Interviewer: What surface does this binder cover?

Designer: Mostly beta strands, with their adjoining loops, on a bacterial DUF3224 domain-containing protein. A 90-residue minibinder lies across them using two helices. The structures and outcomes we discuss are computed, so they are plausible but unconfirmed by experiment.

Interviewer: The target sequence is: MTMHASGTFEVKMAPQPVQDGIGDPGIGRMALDKQFHGDLDATGKGQMLAAGTDVPGSAGYVALERVSGTLHGRRGTFALQHSGTMTRGAPQLSITVVPDSATGELLGLAGKLAITIADGKHSYDFEYTLPDAS

The starting binder is: ENDEGLPPEEQARRRRERDRAKYLRLKKQMLEGLGKLVEENIRSALAKVAAAKAAGKSKGAMLAILEKARRQIKALIKVNLRVYPILQYV

Here is the predicted structure of the unmutated complex.
Amino acid sequence: MTMHASGTFEVKMAPQPVQDGIGDPGIGRMALDKQFHGDLDATGKGQMLAAGTDVPGSAGYVALERVSGTLHGRRGTFALQHSGTMTRGAPQLSITVVPDSATGELLGLAGKLAITIADGKHSYDFEYTLPDAS
Amino acid sequence: ENDEGLPPEEQARRRRERDRAKYLRLKKQMLEGLGKLVEENIRSALAKVAAAKAAGKSKGAMLAILEKARRQIKALIKVNLRVYPILQYV
């Protein structure tokens, strides 16, 4: 049985140094801190890589973040992975649970998360499954 | 905040204003972080120059440290400004 958790979150981002001598310094690195509110009551901490282009509004990113707290009252941790693009202003995101990353009461968690930015707020809808909640 | 009772066009305009304000706050936060990182790069480069001078290194060696730092700072600024619009969706 697929379940849905919703709420809002705040995000902070900080540019990070790029590695000297290895890799492309033109790929951006960011640290991410999030505070989730609502059905997911948790913190997120992560890392992001991003590539820009010369076309306004076109760019891409990948990210990984570890979420720690409660999901509908169940305590544990899990990791989310992001793949996002913007094509001349149009965003497209895929955010899913890293397989077998969950701990505690969240063991076996699988799912995908959608982000909506509207009315000055970041909101999420987390569609998920747990082994004992088919 | 409280748009109830306003004409639909005004409600839409106020929502766009709130979205723009949030984008600008995120942009400001990112630019502040970028500024601190640039400052750290400058400080690190100056410390390396001071160490090279104390070790008796040539002026050419010291200039090379500064040029490397200049290239690194330029790349850092360019990438952060290029990717900035997508960051609002993270």

The first candidate changes the binder from R to E at position 18, V to Y at 79 and L to V at 87. What happens?

Designer: It is strongly disfavored by the calculation, and no reliable placement emerges. Originally, R18 forms a salt bridge with target D119, V79 lies against target G26, I27 and G28, and L87 meets a cluster of target methionines. Charge repulsion or a crowded tyrosine could be responsible, but the effects can't be separated. The start remains the current lead.

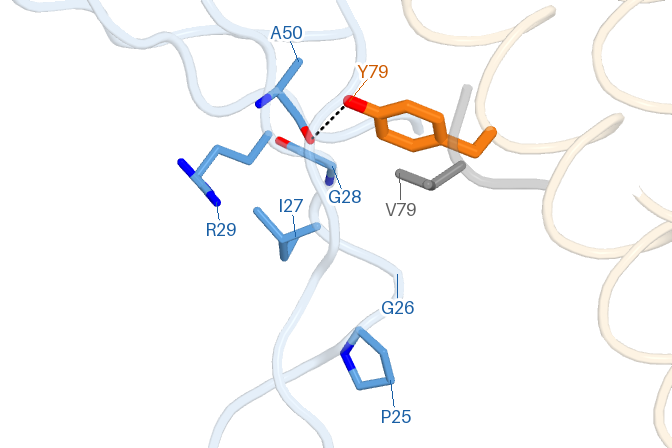
V to Y at position 79 near target G26, I27 and G28, with the old side chain gray, the new one orange and target residues blue. Throughout, dashed lines are the polar contacts of just the one model drawn; a bond that most other predictions lack is treated as absent in the text.

Interviewer: What about V to L at position 90?

Designer: The calculation has no real preference, so valine stays. Leucine keeps the contacts with target L32, M48 and Y61 and the backbone hydrogen bond to K34, but loses M13. Its extra carbon brings no evident benefit.

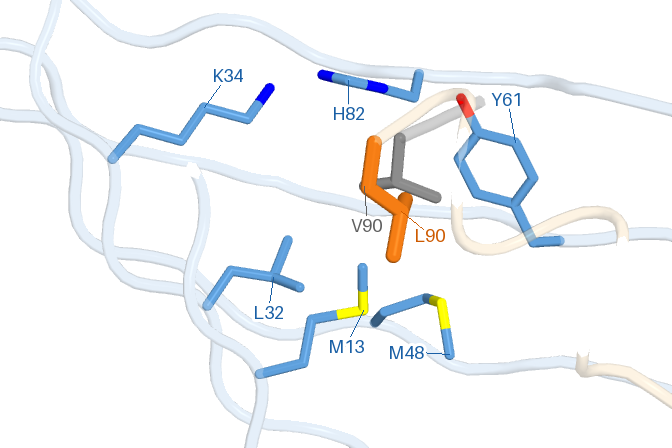
V to L at position 90, among target M13, L32, M48 and Y61.

Interviewer: And L to K at position 37?

Designer: That is predicted to destabilize the complex. Leucine rests on target P15, Q16 and P17, whereas with lysine the binder's placement is uncertain. Proline rings offer nonpolar surface, probably a poor partner for a long, charged side chain.

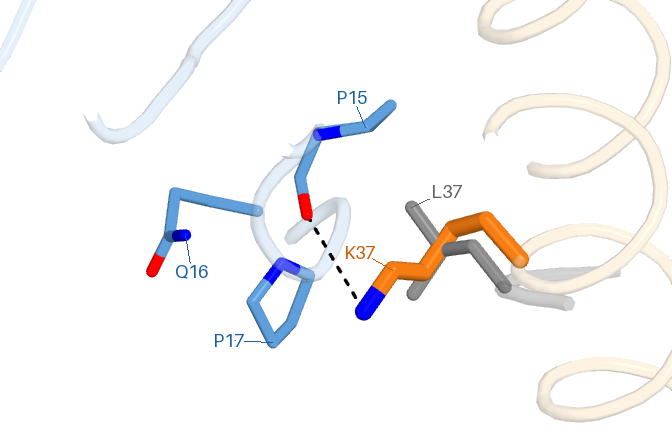
L to K at position 37, beside target P15, Q16 and P17.

Interviewer: How does V to T at position 83 fare?

Designer: It comes out about level, and isn't kept. Threonine touches target A50 and A51 just as valine does. Their similar branched shapes may explain why the hydroxyl is tolerated.

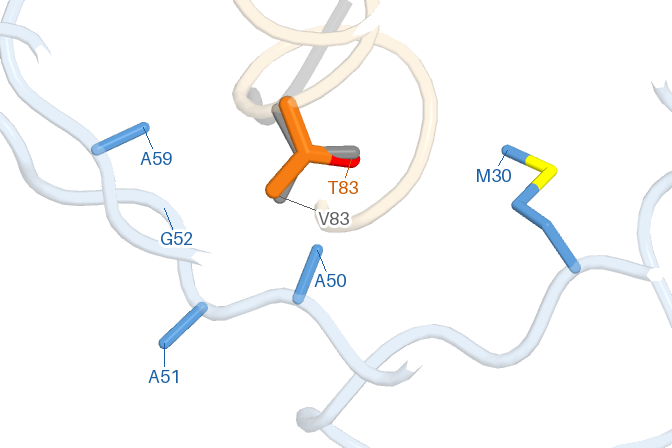
V to T at position 83, beside target A50 and A51.

Interviewer: What does L to Q at position 34 do?

Designer: Predicted binding hardly moves. Both residues only graze target P15, so the added polarity seems to matter little here. Leucine remains.

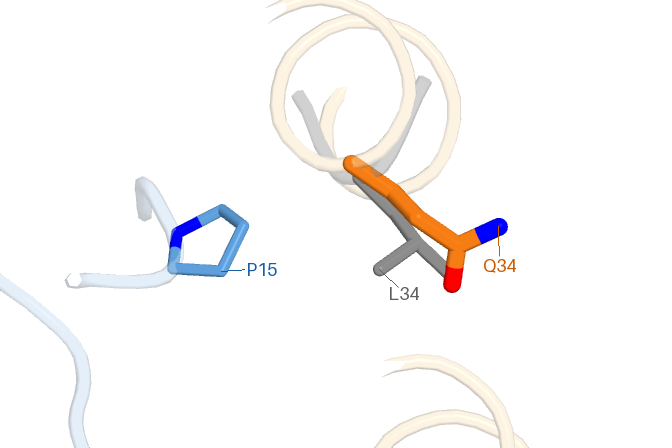
L to Q at position 34, near target P15.

Interviewer: And A to E at position 12?

Designer: The modelled interface is no better or worse. Neither residue makes a lasting contact with the target, so the new charge has no obvious partner there. Alanine stays.

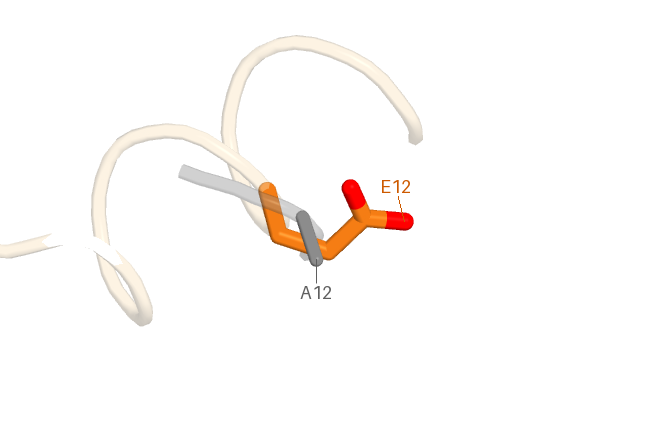
A to E at position 12, with no target residue close enough to show.

Interviewer: What about Q to L at position 88?

Designer: It ties with the current lead in silico and is set aside. The hydrogen bond to target H122 comes from the binder's backbone, which leucine supplies just as glutamine does.

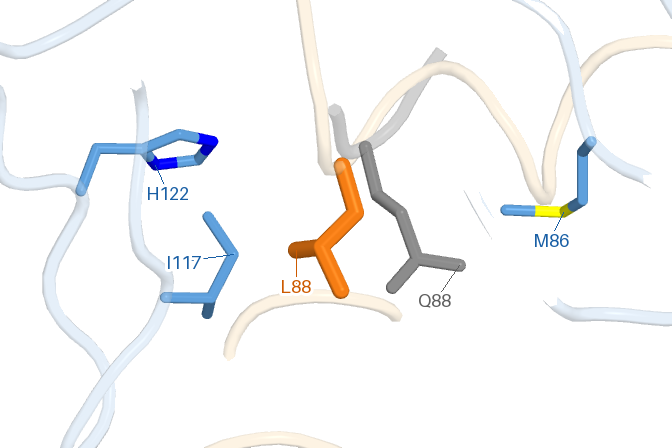
Q to L at position 88, near target M86, I117 and H122.

Interviewer: What comes of V to A at position 83?

Designer: This candidate underperforms in silico. Valine covers target A50 and A51, but alanine yields no dependable arrangement of the complex. Since threonine is tolerated, I infer that these small target residues need a partner large enough to reach them.

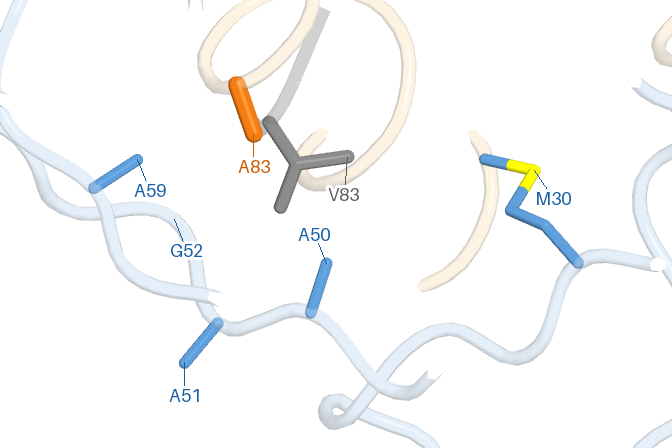
V to A at position 83, beside target A50 and A51.

Interviewer: And A to L at position 75?

Designer: It is neither favored nor disfavored, so alanine stays. Leucine settles against target P25, which alanine only brushes, and binder L76 gains contact with target V18. However, binder V79 loses target I27 and G28, so the gains and losses may cancel.

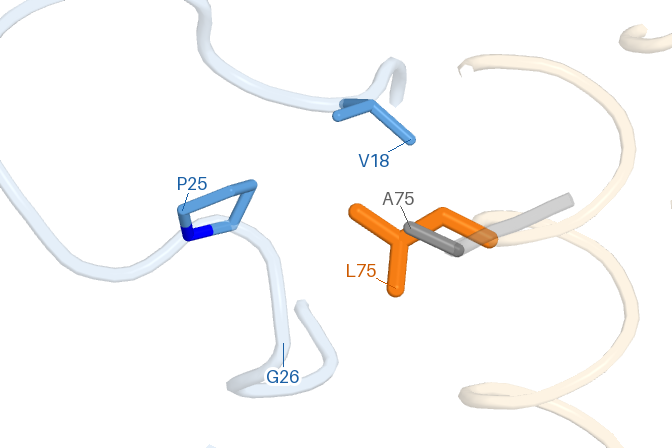
A to L at position 75, near target V18, P25 and G26.

Interviewer: How about L to Y at position 37?

Designer: Tyrosine is predicted to diminish binding. Leucine's fit along target P15, Q16 and P17 gives way to a poorly defined complex. Tyrosine and lysine both extend farther than leucine and end in polar groups, and either feature might be unwelcome here.

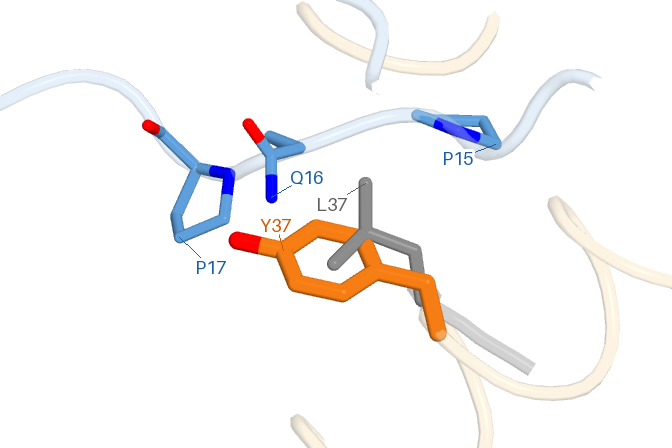
L to Y at position 37, beside target P15, Q16 and P17.

Interviewer: What happens with K to R at position 22?

Designer: The prediction is essentially unchanged, and arginine isn't adopted. It retains lysine's contacts with target K121 and H122 but loses G120. Exchanging one long, positive side chain for another seems to offer nothing new.

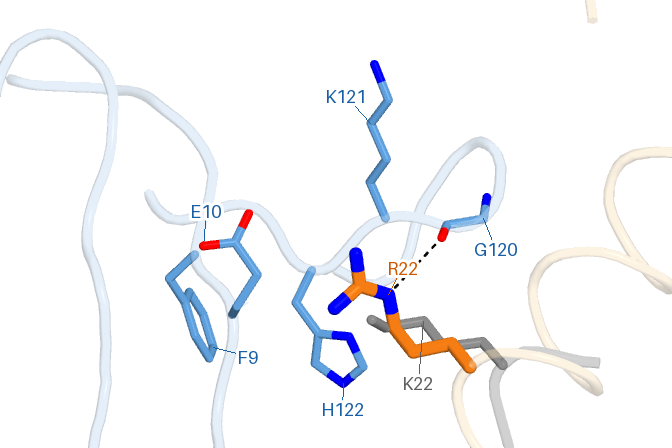
K to R at position 22, near target G120, K121 and H122.

Interviewer: And L to A at position 87?

Designer: The modelled interface improves, and this becomes the current lead. Alanine touches the same target methionines as leucine, M13, M30 and M48, while binder K22 loses target K121. Those contacts don't explain the gain. Perhaps the smaller side chain sits against the methionines with less crowding.

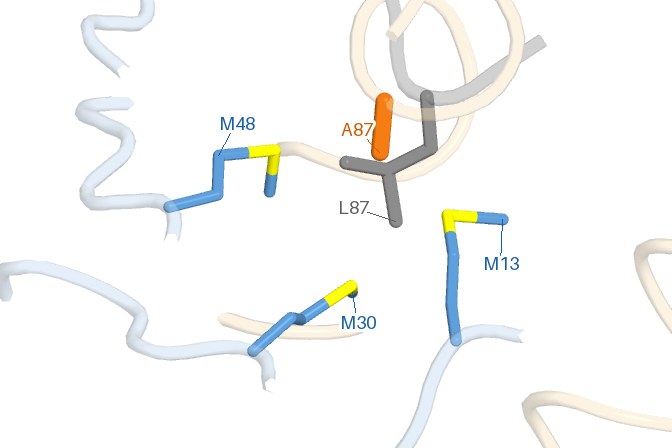
L to A at position 87, facing target M13, M30 and M48.

Interviewer: With A87 in the binder, what does Q to E at position 29 do?

Designer: It performs about equally in silico, so glutamine remains. Glutamine lies against target K12 and hydrogen bonds to the backbone of M13, while glutamate merely skims target V11. Glutamate lacks the amide's hydrogen bond donor, yet losing that bond appears to cost little.

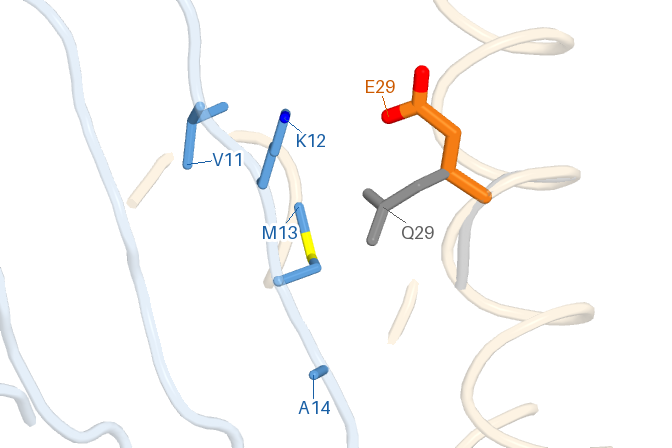
Q to E at position 29, near target V11, K12 and M13.

Interviewer: What about K to H at position 22?

Designer: Histidine is predicted to boost binding, and joins A87 in the current lead. Where lysine touches only target G120, histidine contacts G120, K121 and H122, with hydrogen bonds to the G120 backbone and to H122. Its compact ring can both donate and accept hydrogen bonds, which may suit this turn better than flexible lysine or arginine.

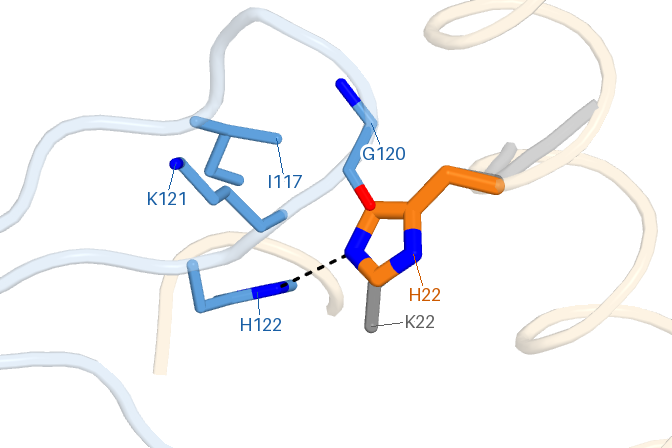
K to H at position 22, near target G120, K121 and H122.

Interviewer: How does a candidate do with L to V at position 34, A to F at 87 and V to Q at 90?

Designer: The calculation disfavors it. V34 still touches target P15, and F87 adds target A50 to M30 and M48. Q90 keeps the backbone hydrogen bond but loses target M13. Elsewhere, binder L26 and M30 lose contacts. The phenyl ring may crowd the interface, or the polar amide may suit its hydrophobic surroundings poorly, but no single change can be blamed.

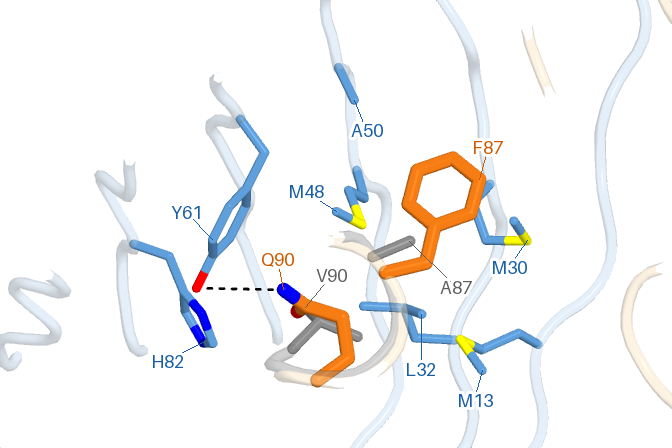
V to Q at position 90 and A to F at 87, among target M13, M30, L32, M48 and Y61.

Interviewer: And D to L at position 19?

Designer: The modelled interface deteriorates. Aspartate sits against target A118 and D119 and hydrogen bonds to the backbone of D119 and G120. Leucine touches target I117 instead. A carboxylate is well suited to backbone NH groups in a turn, and a hydrocarbon contact apparently can't replace those bonds.

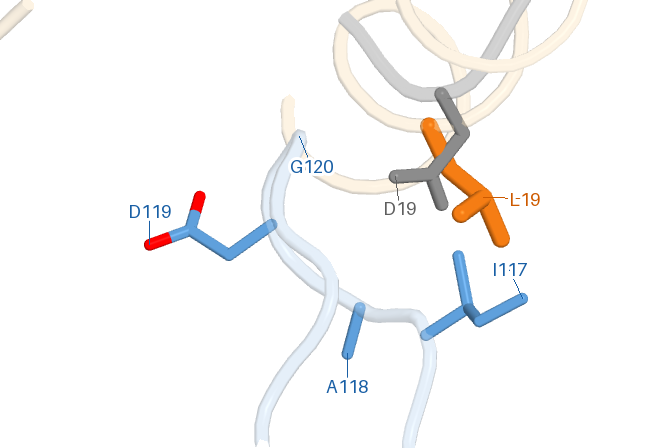
D to L at position 19, near target I117, A118, D119 and G120.

Interviewer: What about L to A at position 34, K to A at 68 and Y to L at 84?

Designer: Together they are predicted to destabilize the complex. In the current lead, L34 meets target P15, K68 forms a salt bridge with target D20, and Y84 rests on target M13. Each replacement makes only glancing contact with the same partner. Shorter reach is a plausible cause, though which loss matters is unresolved.

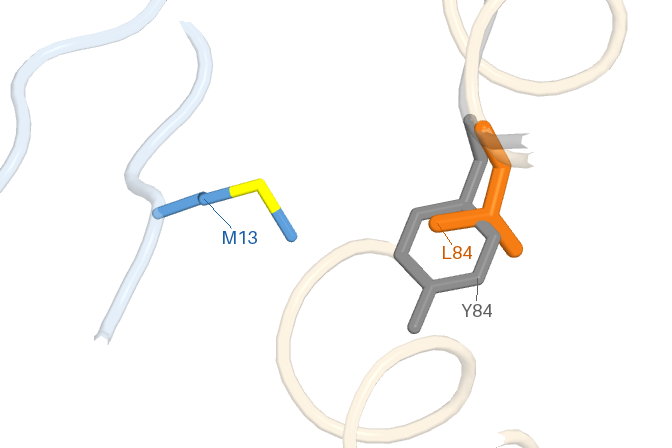
Y to L at position 84, near target M13.

Interviewer: And Y to F at position 84, alone?

Designer: It outperforms the current lead in silico and replaces it, keeping H22 and A87. Both rings lie against target M13, so the contacts don't reveal why. Aromatic rings pair well with methionine, and removing the hydroxyl may spare the cost of partly burying a polar group.

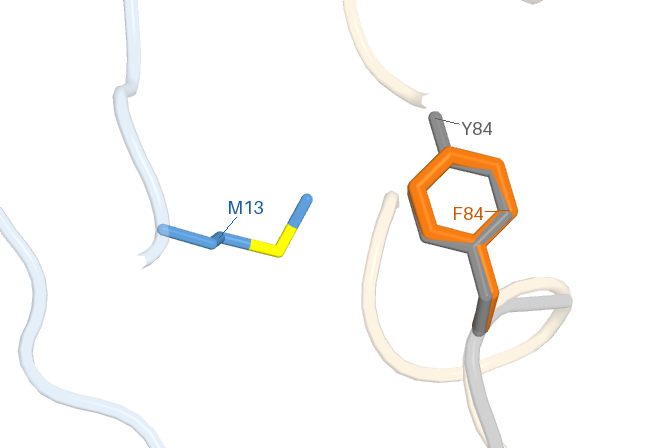
Y to F at position 84, near target M13.

Interviewer: What happens with N to S at position 2, L to A at 37 and P to D at 85?

Designer: The combination is favored by the calculation, and all three are kept. Position 2 has no persistent target contact either way. A37 retains target Q16 and P17 but gives up P15. Binder E40 and N41 now reach target P17, and N41 hydrogen bonds to the backbone of target V18. D85 rests against target M86, which proline scarcely reaches, although binder Y89 loses that contact and binder R82 loses target G52. A small residue at 37 might let the helix approach more closely, consistent with the lysine and tyrosine results, but the credit belongs to the group.

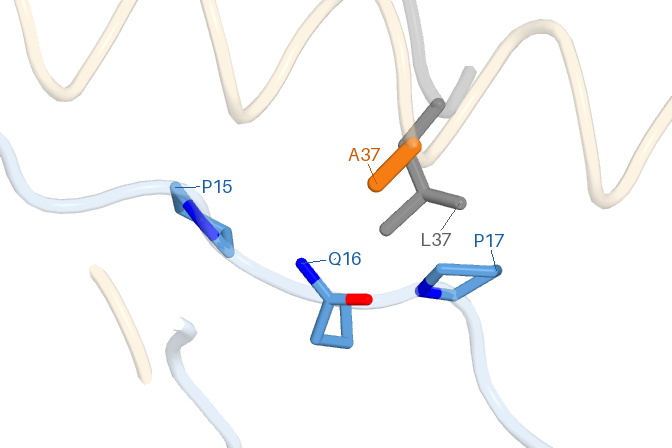
L to A at position 37, beside target P15, Q16 and P17.

Interviewer: Which candidate is best overall?

Designer: That one, which far outperforms the start in silico. It carries S2, H22, A37, F84, D85 and A87, and its sequence is: ESDEGLPPEEQARRRRERDRAHYLRLKKQMLEGLGKAVEENIRSALAKVAAAKAAGKSKGAMLAILEKARRQIKALIKVNLRVFDIAQYV

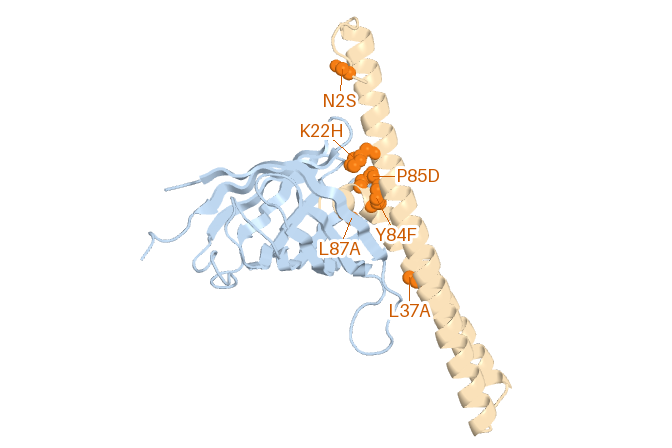
The whole final complex, with the target pale blue, the binder pale orange and side chains that differ from the start as orange spheres.

Interviewer: So what does this target want from a binder?

Designer: On the strands, the predictions favor nonpolar side chains of suitable size. That means alanine at binder position 87 against target M30 and M48, phenylalanine at 84 against target M13, and valine or similarly shaped threonine at 83 over target A50 and A51. Valine or leucine serves at 90. Binder V79, I86 and Y89 extend this interface, though no candidate isolates their contributions.

At the target's turn around D119 and G120, the predictions favor hydrogen bonding from aspartate at binder position 19 and histidine at 22, alongside the salt bridge from R18. Beside the target's prolines, position 37 accommodates leucine, or alanine as part of the favored combination.

They argue against lysine or tyrosine at 37, alanine at 83 and leucine at 19. More tentatively, because these changes come in groups, they discourage a negative charge at 18, large rings at 79 or 87, and a polar side chain at 90.